Designing an antibody Fv against a PIN domain protein

A glutamate on one of the target's helices is the most distinctive residue of this site: in the starting design, both antibody chains converge on it. The target is a PIN domain-containing protein from the DPANN group, possibly just one domain of it.

Target sequence: MYFFDTYAIIELMKKNPNYERFGDFKIVTSVMNIGELYNIILREKGKAEADNWFGNFNFELVEISPEVMIKSVYFRYLNKNKNISSTDSVGYTLALKHNLKFLTVDKQFEKMSNVEFVK

Starting Fv: VH: EVKLEESGGGLVQPGGSMKLSCAASGFSFRTYWMDWVRQSPEKGLEWVAEIGNVLNDYAIHYAESVKGRFTVSRDDSKSSVYLQMNSLRAEDTGIYYCSGYWQRYWGQGTLVTVSA VL: QVVLTQSPGIMSASPGEKVTITCSASSSVDYMYWFQQKPGTSPKLWIYSTNYLASGVPARFRGSGSGTSYSLTISRMEAEDAATYYCQQRTDSSQTFGGGTKLEIK

Predicted complex (target, then binder):
């Protein structure tokens, strides 16, 4: 089971062959990742396309609690030299909490525990 | 249950035209690439065309053997993909399959026979 | 255009026998795919991304290889494995299939 970061979802849907095997899993992610993905489609293709795409997208959301937010902020503080986004910090924290591997295209996570780095 | 159903095949003369349809159900059709693949005794399996989704600007690619003669399209509101075939040749004869979801789902195919 | 050459074209195997089917590519590819087809049916994805079994495929099947040389192996042939097997490669804007290997049960 995997927690999909935003760009992992994009690579899967763009038919990146390195992501094919992850298509067999339910896409587990967070509302922050959904917002980021929607924004990418909105800016590139407009509201009608973004709304259409999300109307048929099948994913499972994990909840972001205050505890998760606090832990993710501290994680980001400890890694402030790496320029890790809030969305990724929350995603990584959620993956650890739910015993999921953090699936990411971001090389900054490659050496971290509980990560599936795929470019 | 996932289902892909091709239709529109039949007998056509060389130089003629034909449009194939594929109706899909049971999966998130608009989020996946779709393919046409054909099969004949002489050439076996032969990929024909693919069509993508919004994330790749509905990119379209064709096999060299059909480029300029065939047009693939999709209608996401009808969960359908189409193959317009023009300037048909005898070597285009075969069973045409619609396929999707990384080619995990296939229809039963529709026979196209190009013969005088 | 990447040309795939399968070997052998036709073969027979007794129940329990190890089977190996090969696929050579004219230039290096990142992944190989395998399809199983029985008479009167559509092709079924059997092995994807070189070494992953598709849903419902028995564990006796194995895919392997890299670069220009790939294989499908059945550790112990069963009667239900008699079929035609096709290898496939996918590049950025093109896909090609091998010519097929017909596997028969003795």
């Amino acid at each position: 089971m995997y927690f999909f970061d935003t760009y992992a979802i994009i690579e899967l849907m763009k038919k990146n062959p390195n992501y094919e095997r992850f298509g067999d899993f339910k896409i587990v992610t967070s509302v922050m990742n959904i917002g980021e993905l929607y924004n990418i489609i909105l800016r590139e293709k407009g509201k009608a396309e973004a709304d259409n795409w999300f109307g048929n997208f099948n994913f499972e959301l994990v909840e972001i609690s205050p505890e998760v937010m606090i832990k993710s902020v501290y994680f980001r503080y400890l890694n402030k030299n790496k320029n890790i986004s809030s969305t990724d910090s929350v995603g990584y924290t959620l993956a650890l909490k739910h015993n999921l591997k953090f699936l990411t295209v971001d090389k900054q996570f490659e050496k971290m525990s509980n990560v599936e780095f795929v470019k | 249950e996932v289902k892909l159903e091709e239709s529109g095949g039949g007998l056509v003369q060389p130089g003629g035209s034909m449009k194939l349809s594929c109706a899909a159900s049971g999966f998130s059709f608009r989020t996946y690439w779709m393919d046409w693949v054909r099969q004949s005794p002489e050439k076996g399996l032969e990929w024909v065309a693919e069509i993508g989704n919004v994330l790749n600007d509905y990119a379209i690619h064709y096999a060299e053997s059909v480029k300029g003669r065939f047009t693939v399209s999709r209608d996401d509101s009808k969960s359908s993909v189409y193959l317009q075939m023009n300037s048909l040749r005898a070597e285009d004869t075969g069973i045409y399959y619609c396929s999707g979801y990384w080619q995990r789902y296939w229809g039963q195919g529709t026979l196209v026979t190009v013969s005088a | 255009q990447v040309v795939l050459t399968q070997s052998p074209g036709i073969m027979s195997a007794s129940p329990g026998e190890k089977v190996t089917i090969t696929c050579s590519a004219s230039s290096s590819v990142d992944y190989m795919y395998w399809f199983q087809q029985k008479p009167g049916t559509s092709p079924k994805l059997w092995i994807y991304s070189t070494n992953y079994l598709a849903s419902g495929v028995p564990a006796r099947f194995r895919g392997s290889g890299s670069g220009t040389s790939y294989s499908l192996t059945i550790s112990r042939m069963e009667a239900e494995d008699a079929a035609t097997y096709y290898c496939q490669q996918r590049t950025d804007s093109s896909q090609t299939f091998g010519g097929g290997t017909k596997l028969e049960i003795k």

Every structure and binding effect here is a computed prediction, and none of these antibodies has been made or assayed. The prefixes H: and L: mark the heavy and light chains, unprefixed residues belong to the target, and numbering is sequential along each chain.

That glutamate is Glu20, initially salt-bridged to H:Arg104 and L:Arg90 and hydrogen-bonded to L:Tyr33 and L:Ser49. Heavy-chain loops also cover Leu12, Met13, Lys15, Lys45 and the stretch around Trp53. Each candidate is compared with the baseline, the best design up to that point.

1. H:p.Arg104Tyr, in CDR-H3, is predicted to impair binding severely. The arginine forms salt bridges with Glu20 and Asp24, whereas the mutant cannot be placed on the target with confidence. A long, rigid phenol may fit poorly beside these acids, but without a reliable structure that remains a guess. Arginine stays.

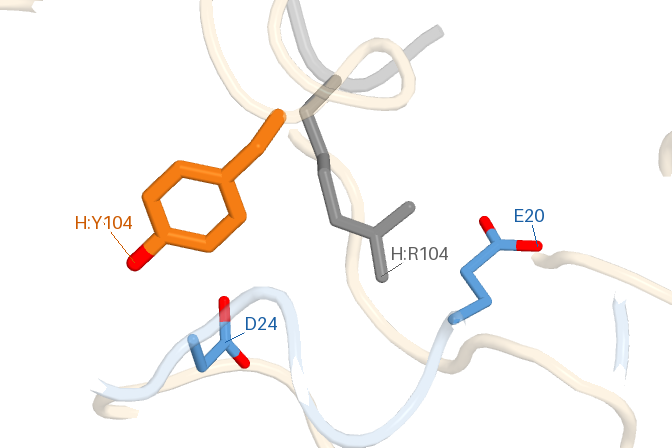
H:p.Arg104Tyr beside Glu20 and Asp24, with the old side chain gray, the new one orange and target residues blue. Here and below, any dashes link polar atoms that lie close in one sampled model; some don't hold up in repeat predictions, and the text doesn't count them.

2. H:p.Tyr101Pro, also in CDR-H3, is predicted to improve binding. Tyrosine hydrogen-bonds to the Gly23 backbone, which proline merely grazes. CDR-H1 rearranges: the H:Phe27 backbone bonds to Asn58, and H:Ser28 trades its Asn56 bond for contact with Asn58 and Phe59. Some packing against Trp53 and Ile41 is lost. Proline may restrain CDR-H3 in a shape that seats the neighboring loop better. This candidate becomes the baseline.

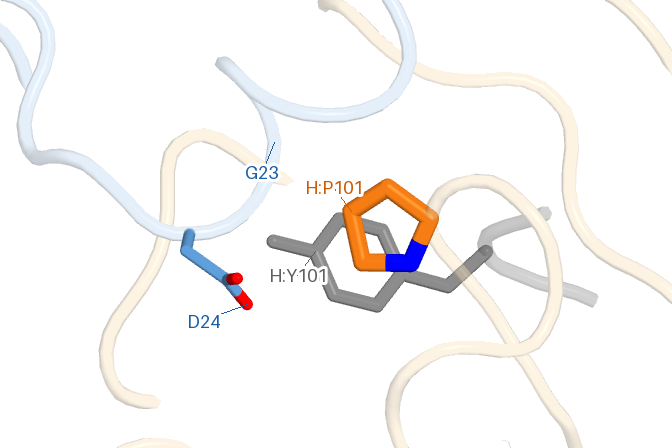
H:p.Tyr101Pro with Gly23 and Asp24.

3. For H:p.Gly26Ser in CDR-H1, the prediction is impaired binding. Glycine only brushes Asn58; serine makes no lasting contact, and H:Ser28 also loses Asn58. Glycine permits backbone angles that other residues resist, so the loop may need that freedom. Glycine is kept.

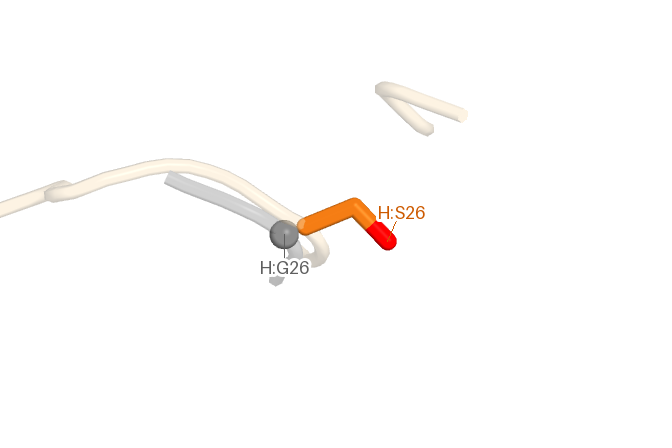
H:p.Gly26Ser, with no target residue near enough to draw.

4. Further along CDR-H1, H:p.Tyr32Asn is predicted to impair binding. The ring rests against Leu12, while the short, polar asparagine engages nothing consistently. H:Trp102 also leaves Leu12, and H:Ser28 leaves Asn58 and Phe59. H:Thr31 picks up Met13, Trp53 and Phe59, but this apparently cannot make up for uncovering the leucine. The baseline stands.

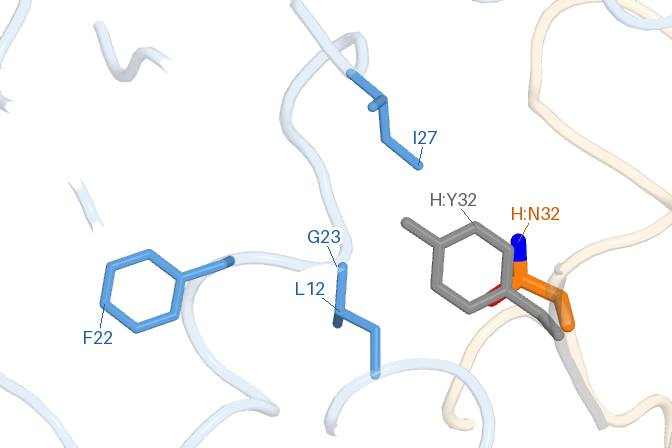
H:p.Tyr32Asn among Leu12, Phe22, Gly23 and Ile27.

5. A large predicted impairment of binding follows L:p.Tyr33Asn in CDR-L1. Tyrosine both lies against Glu20 and hydrogen-bonds to it; asparagine hardly reaches it. CDR-H1 also loses its hold on Asn58, despite new heavy-chain packing elsewhere. Polarity alone seems insufficient here, since the donor must also span the distance. The mutation is dropped.

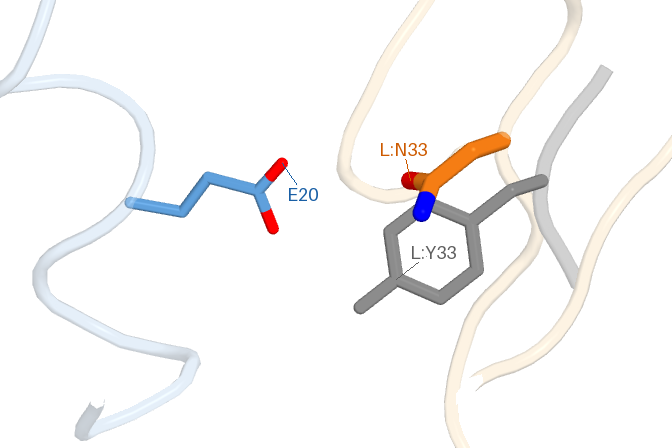
L:p.Tyr33Asn next to Glu20.

6. L:p.Arg90Lys, in CDR-L3, leaves predicted binding essentially unchanged. Lysine preserves the salt bridge to Glu20, suggesting that either long, positive side chain can serve. With nothing gained, the baseline keeps arginine.

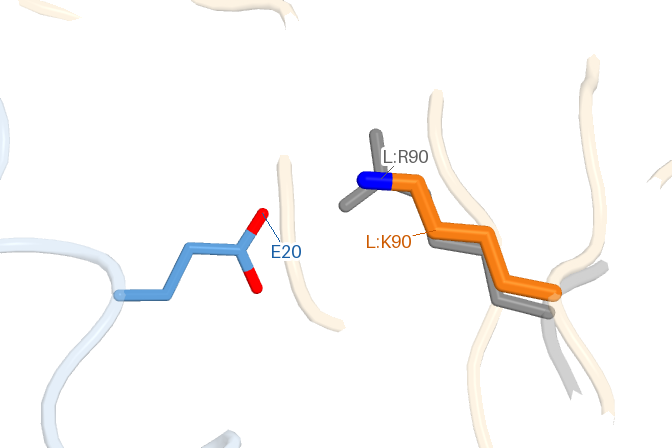
L:p.Arg90Lys facing Glu20.

7. In CDR-H2, H:p.Asn53Ser is predicted to impair binding greatly. Asparagine nestles against Met13 and hydrogen-bonds to its backbone, and serine maintains neither interaction. H:Arg30 exchanges its Trp53 bonds for one to Asn52, and H:Phe27 releases Asn58. A backbone partner has little freedom to move, so the shorter serine probably cannot reach it. Asparagine remains.

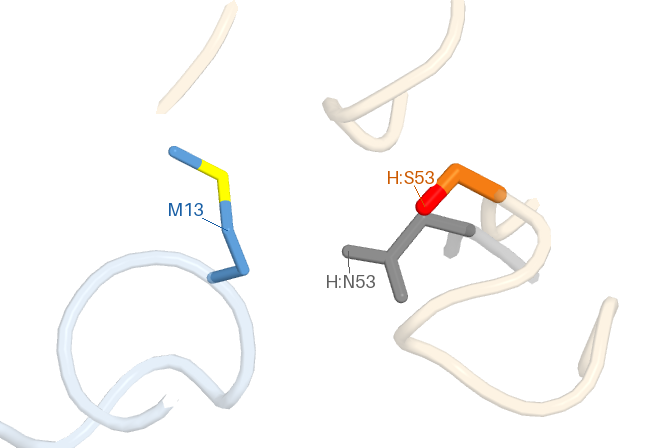
H:p.Asn53Ser beside Met13.

8. The framework mutation L:p.Tyr48Phe has a neutral predicted effect on binding. Both rings lie against Glu20 and Arg21, so the hydroxyl appears dispensable. Elsewhere, H:Tyr58 gains a bond to Glu49 and L:Tyr52 meets Arg21, while H:Arg104 loses packing against Glu20. The mutation is not adopted.

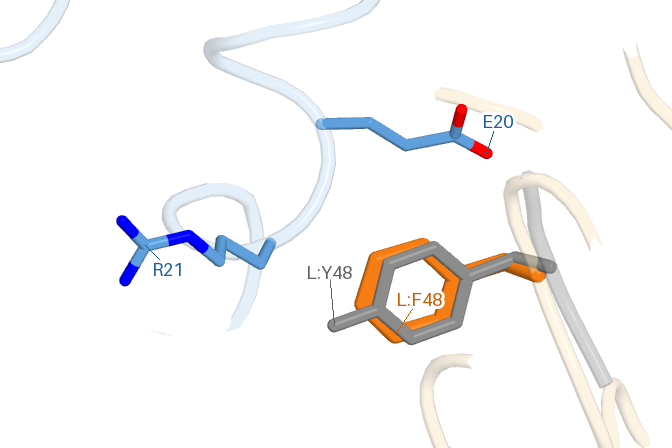
L:p.Tyr48Phe with Glu20 and Arg21.

9. With H:p.Arg104His, binding is predicted to stay about the same. In this baseline, arginine salt-bridges Asp24 and bonds to the Glu20 backbone. Histidine gives up the salt bridge but hydrogen-bonds to Glu20 and contacts Phe25, which H:Phe27 and H:Ser28 now also engage. A full positive charge therefore seems optional. Histidine's smaller ring may fit where tyrosine's does not, although candidate 1 starts from a different baseline. Arginine is retained.

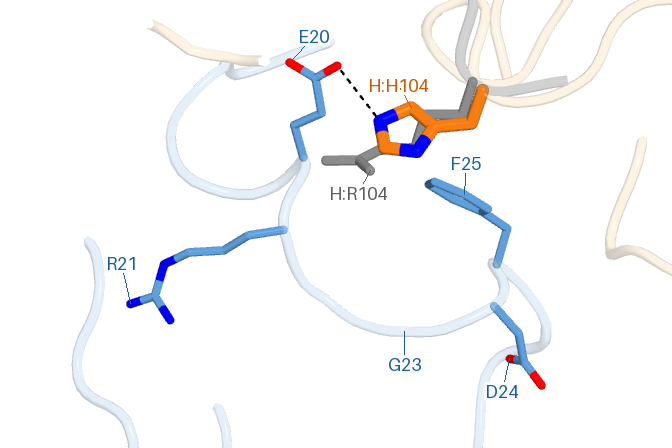
H:p.Arg104His among Glu20, Arg21, Gly23, Asp24 and Phe25.

10. H:p.Thr31Trp, in CDR-H1, is predicted to impair binding. Threonine touches Leu12 and Ile27; tryptophan leaves Leu12 and spreads across Met13, Ile27, Trp53, Phe57 and Phe59. This hydrophobic patch suits an indole chemically, but H:Phe27 loses its Asn58 bond and H:Ser28 loses Asn58 and Phe59. The bulky ring plausibly displaces its own loop, so broader contact need not mean better fit. Threonine stays.

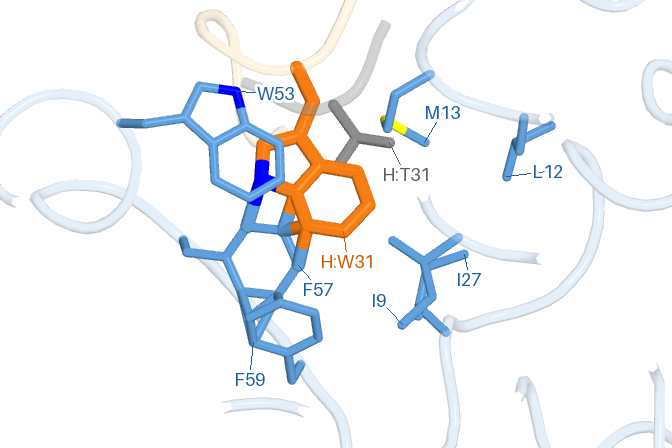
H:p.Thr31Trp amid Ile9, Leu12, Met13, Ile27, Trp53, Phe57 and Phe59.

11. No appreciable change in binding is predicted for L:p.Ser49Gly in CDR-L2. Serine's hydrogen bond to Glu20 disappears, and glycine supplies no replacement. The glutamate's other partners may satisfy it well enough. The baseline is unchanged.

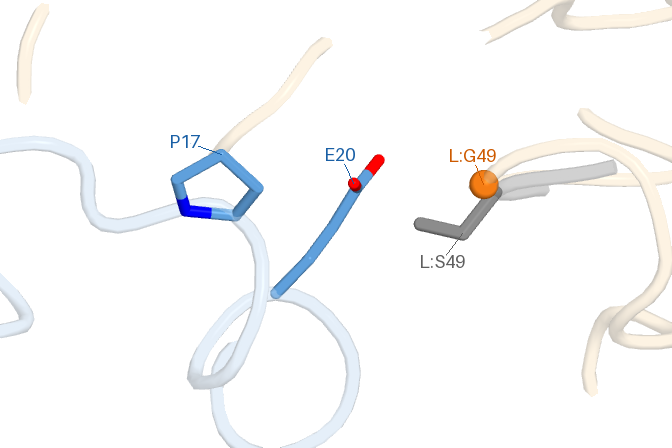
L:p.Ser49Gly near Pro17 and Glu20.

12. Back in CDR-H1, H:p.Arg30Ser is predicted to improve binding greatly. Arginine hydrogen-bonds to the backbone at Asn52, Trp53 and Asn56, while serine keeps only the bond and packing at Asn56. H:Ser28 leaves Asn58 and bonds to the Phe57 backbone, and framework H:Asp76 meets Asn56. The small side chain may let the loop settle against the helix end without the cost of immobilizing an arginine, though contacts alone hardly explain so large a gain. This is the new baseline.

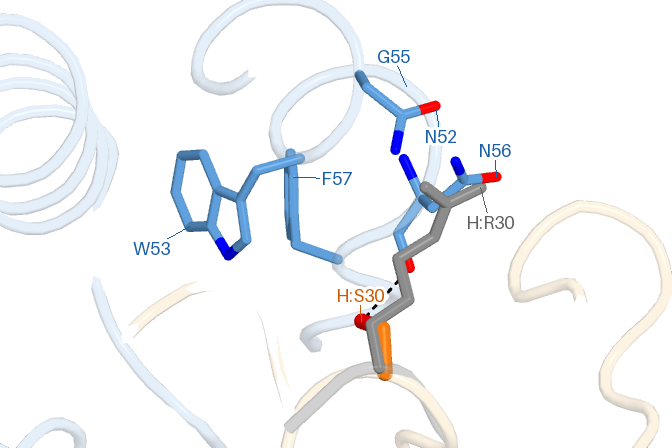
H:p.Arg30Ser beside Asn52, Trp53, Gly55, Asn56 and Phe57.

13. H:p.Thr31Val is predicted neither to improve nor to impair binding. Valine keeps Leu12 and Ile27 and adds Ile9, Met13, Trp53 and Phe59. Meanwhile, the hydrogen bonds of H:Ser28 and H:Ser30 move from Phe57 and Asn56 to Asn58 and Trp53. Taken with the tryptophan result, this suggests that compact size matters more here than hydrophobicity. Threonine is kept.

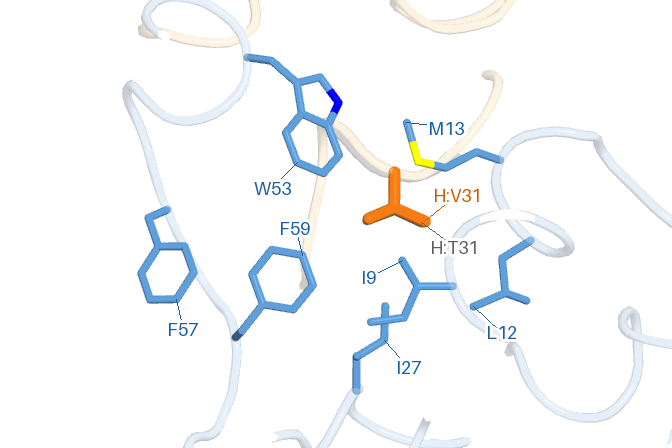
H:p.Thr31Val amid Ile9, Leu12, Met13, Ile27, Trp53, Phe57 and Phe59.

14. Improved binding is predicted for H:p.Trp102Phe in CDR-H3. Phenylalanine retains contact with Leu12, Lys15, Tyr19 and Glu20, giving up only Gly23. Nearby, H:Arg104 swaps its bond to the Glu20 backbone for packing against that residue. The smaller ring may sit more comfortably among the leucine and the nonpolar stems of the charged side chains. The mutation joins the baseline.

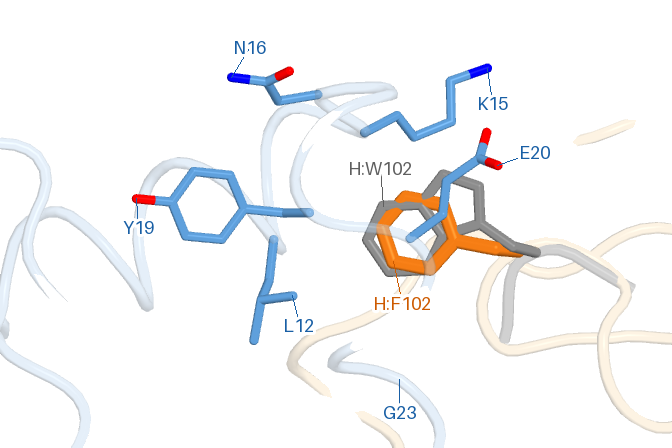
H:p.Trp102Phe among Leu12, Lys15, Asn16, Tyr19, Glu20 and Gly23.

15. H:p.Asp57Gly, in CDR-H2, makes little difference to predicted binding. Aspartate forms a salt bridge with Lys45, which glycine scarcely contacts, and the H:Leu55 backbone loses its Lys45 bond too. Water may compete well for this lysine, leaving the pairing little net value. Aspartate is retained.

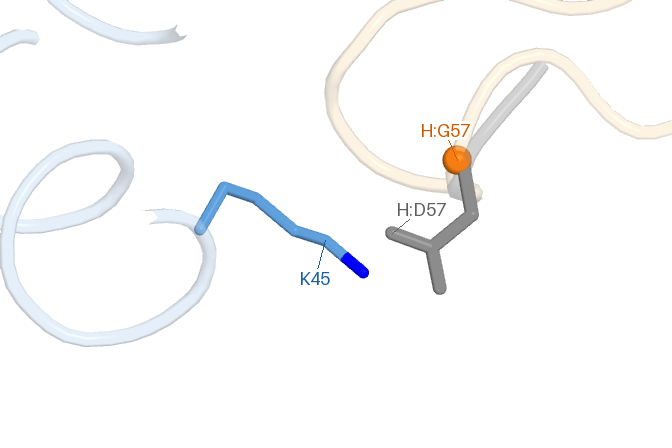
H:p.Asp57Gly next to Lys45.

The best design overall is candidate 14, which combines H:p.Tyr101Pro, H:p.Arg30Ser and H:p.Trp102Phe. Its interface is modelled with confidence, and it is predicted to bind far better than the starting Fv.

Final Fv: VH: EVKLEESGGGLVQPGGSMKLSCAASGFSFSTYWMDWVRQSPEKGLEWVAEIGNVLNDYAIHYAESVKGRFTVSRDDSKSSVYLQMNSLRAEDTGIYYCSGPFQRYWGQGTLVTVSA VL: QVVLTQSPGIMSASPGEKVTITCSASSSVDYMYWFQQKPGTSPKLWIYSTNYLASGVPARFRGSGSGTSYSLTISRMEAEDAATYYCQQRTDSSQTFGGGTKLEIK

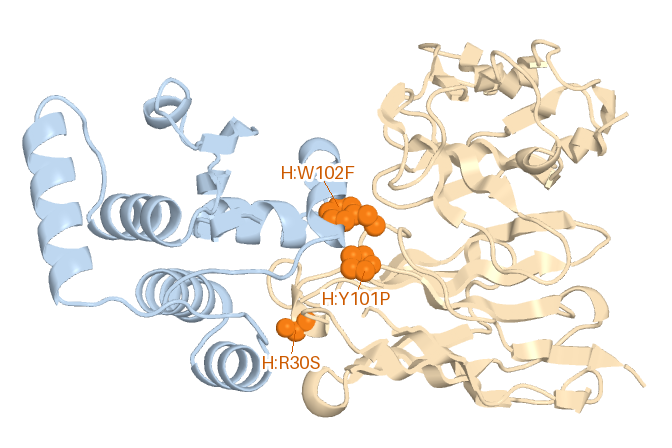
The final complex, with the target pale blue, the binder pale orange and side chains that differ from the start as orange spheres.

The predictions favor a binder that meets Glu20 with a long aromatic donor, L:Tyr33, and a positive side chain, L:Arg90 or its lysine equivalent. Beside Glu20 and Asp24, H:Arg104 works and histidine is tolerated. The Met13 backbone calls for the reach of H:Asn53, and Leu12 for the rings of H:Tyr32 and H:Phe102, with H:Pro101 preceding the latter. Toward the hydrophobic patch and the stretch from Asn56 to Phe59, the predictions prefer compact residues: H:Gly26, H:Ser30, and H:Thr31 or valine. H:Glu50 pairs with Lys15 in both the starting and final models, but no candidate probes it.

The L:Tyr48 hydroxyl, the L:Ser49 hydrogen bond and the H:Asp57 salt bridge each appear individually expendable. The predictions argue against tyrosine at H:104, tryptophan at H:31, serine at H:26, and shortening the side chains that reach Glu20 from L:33, Leu12 from H:32 or Met13 from H:53.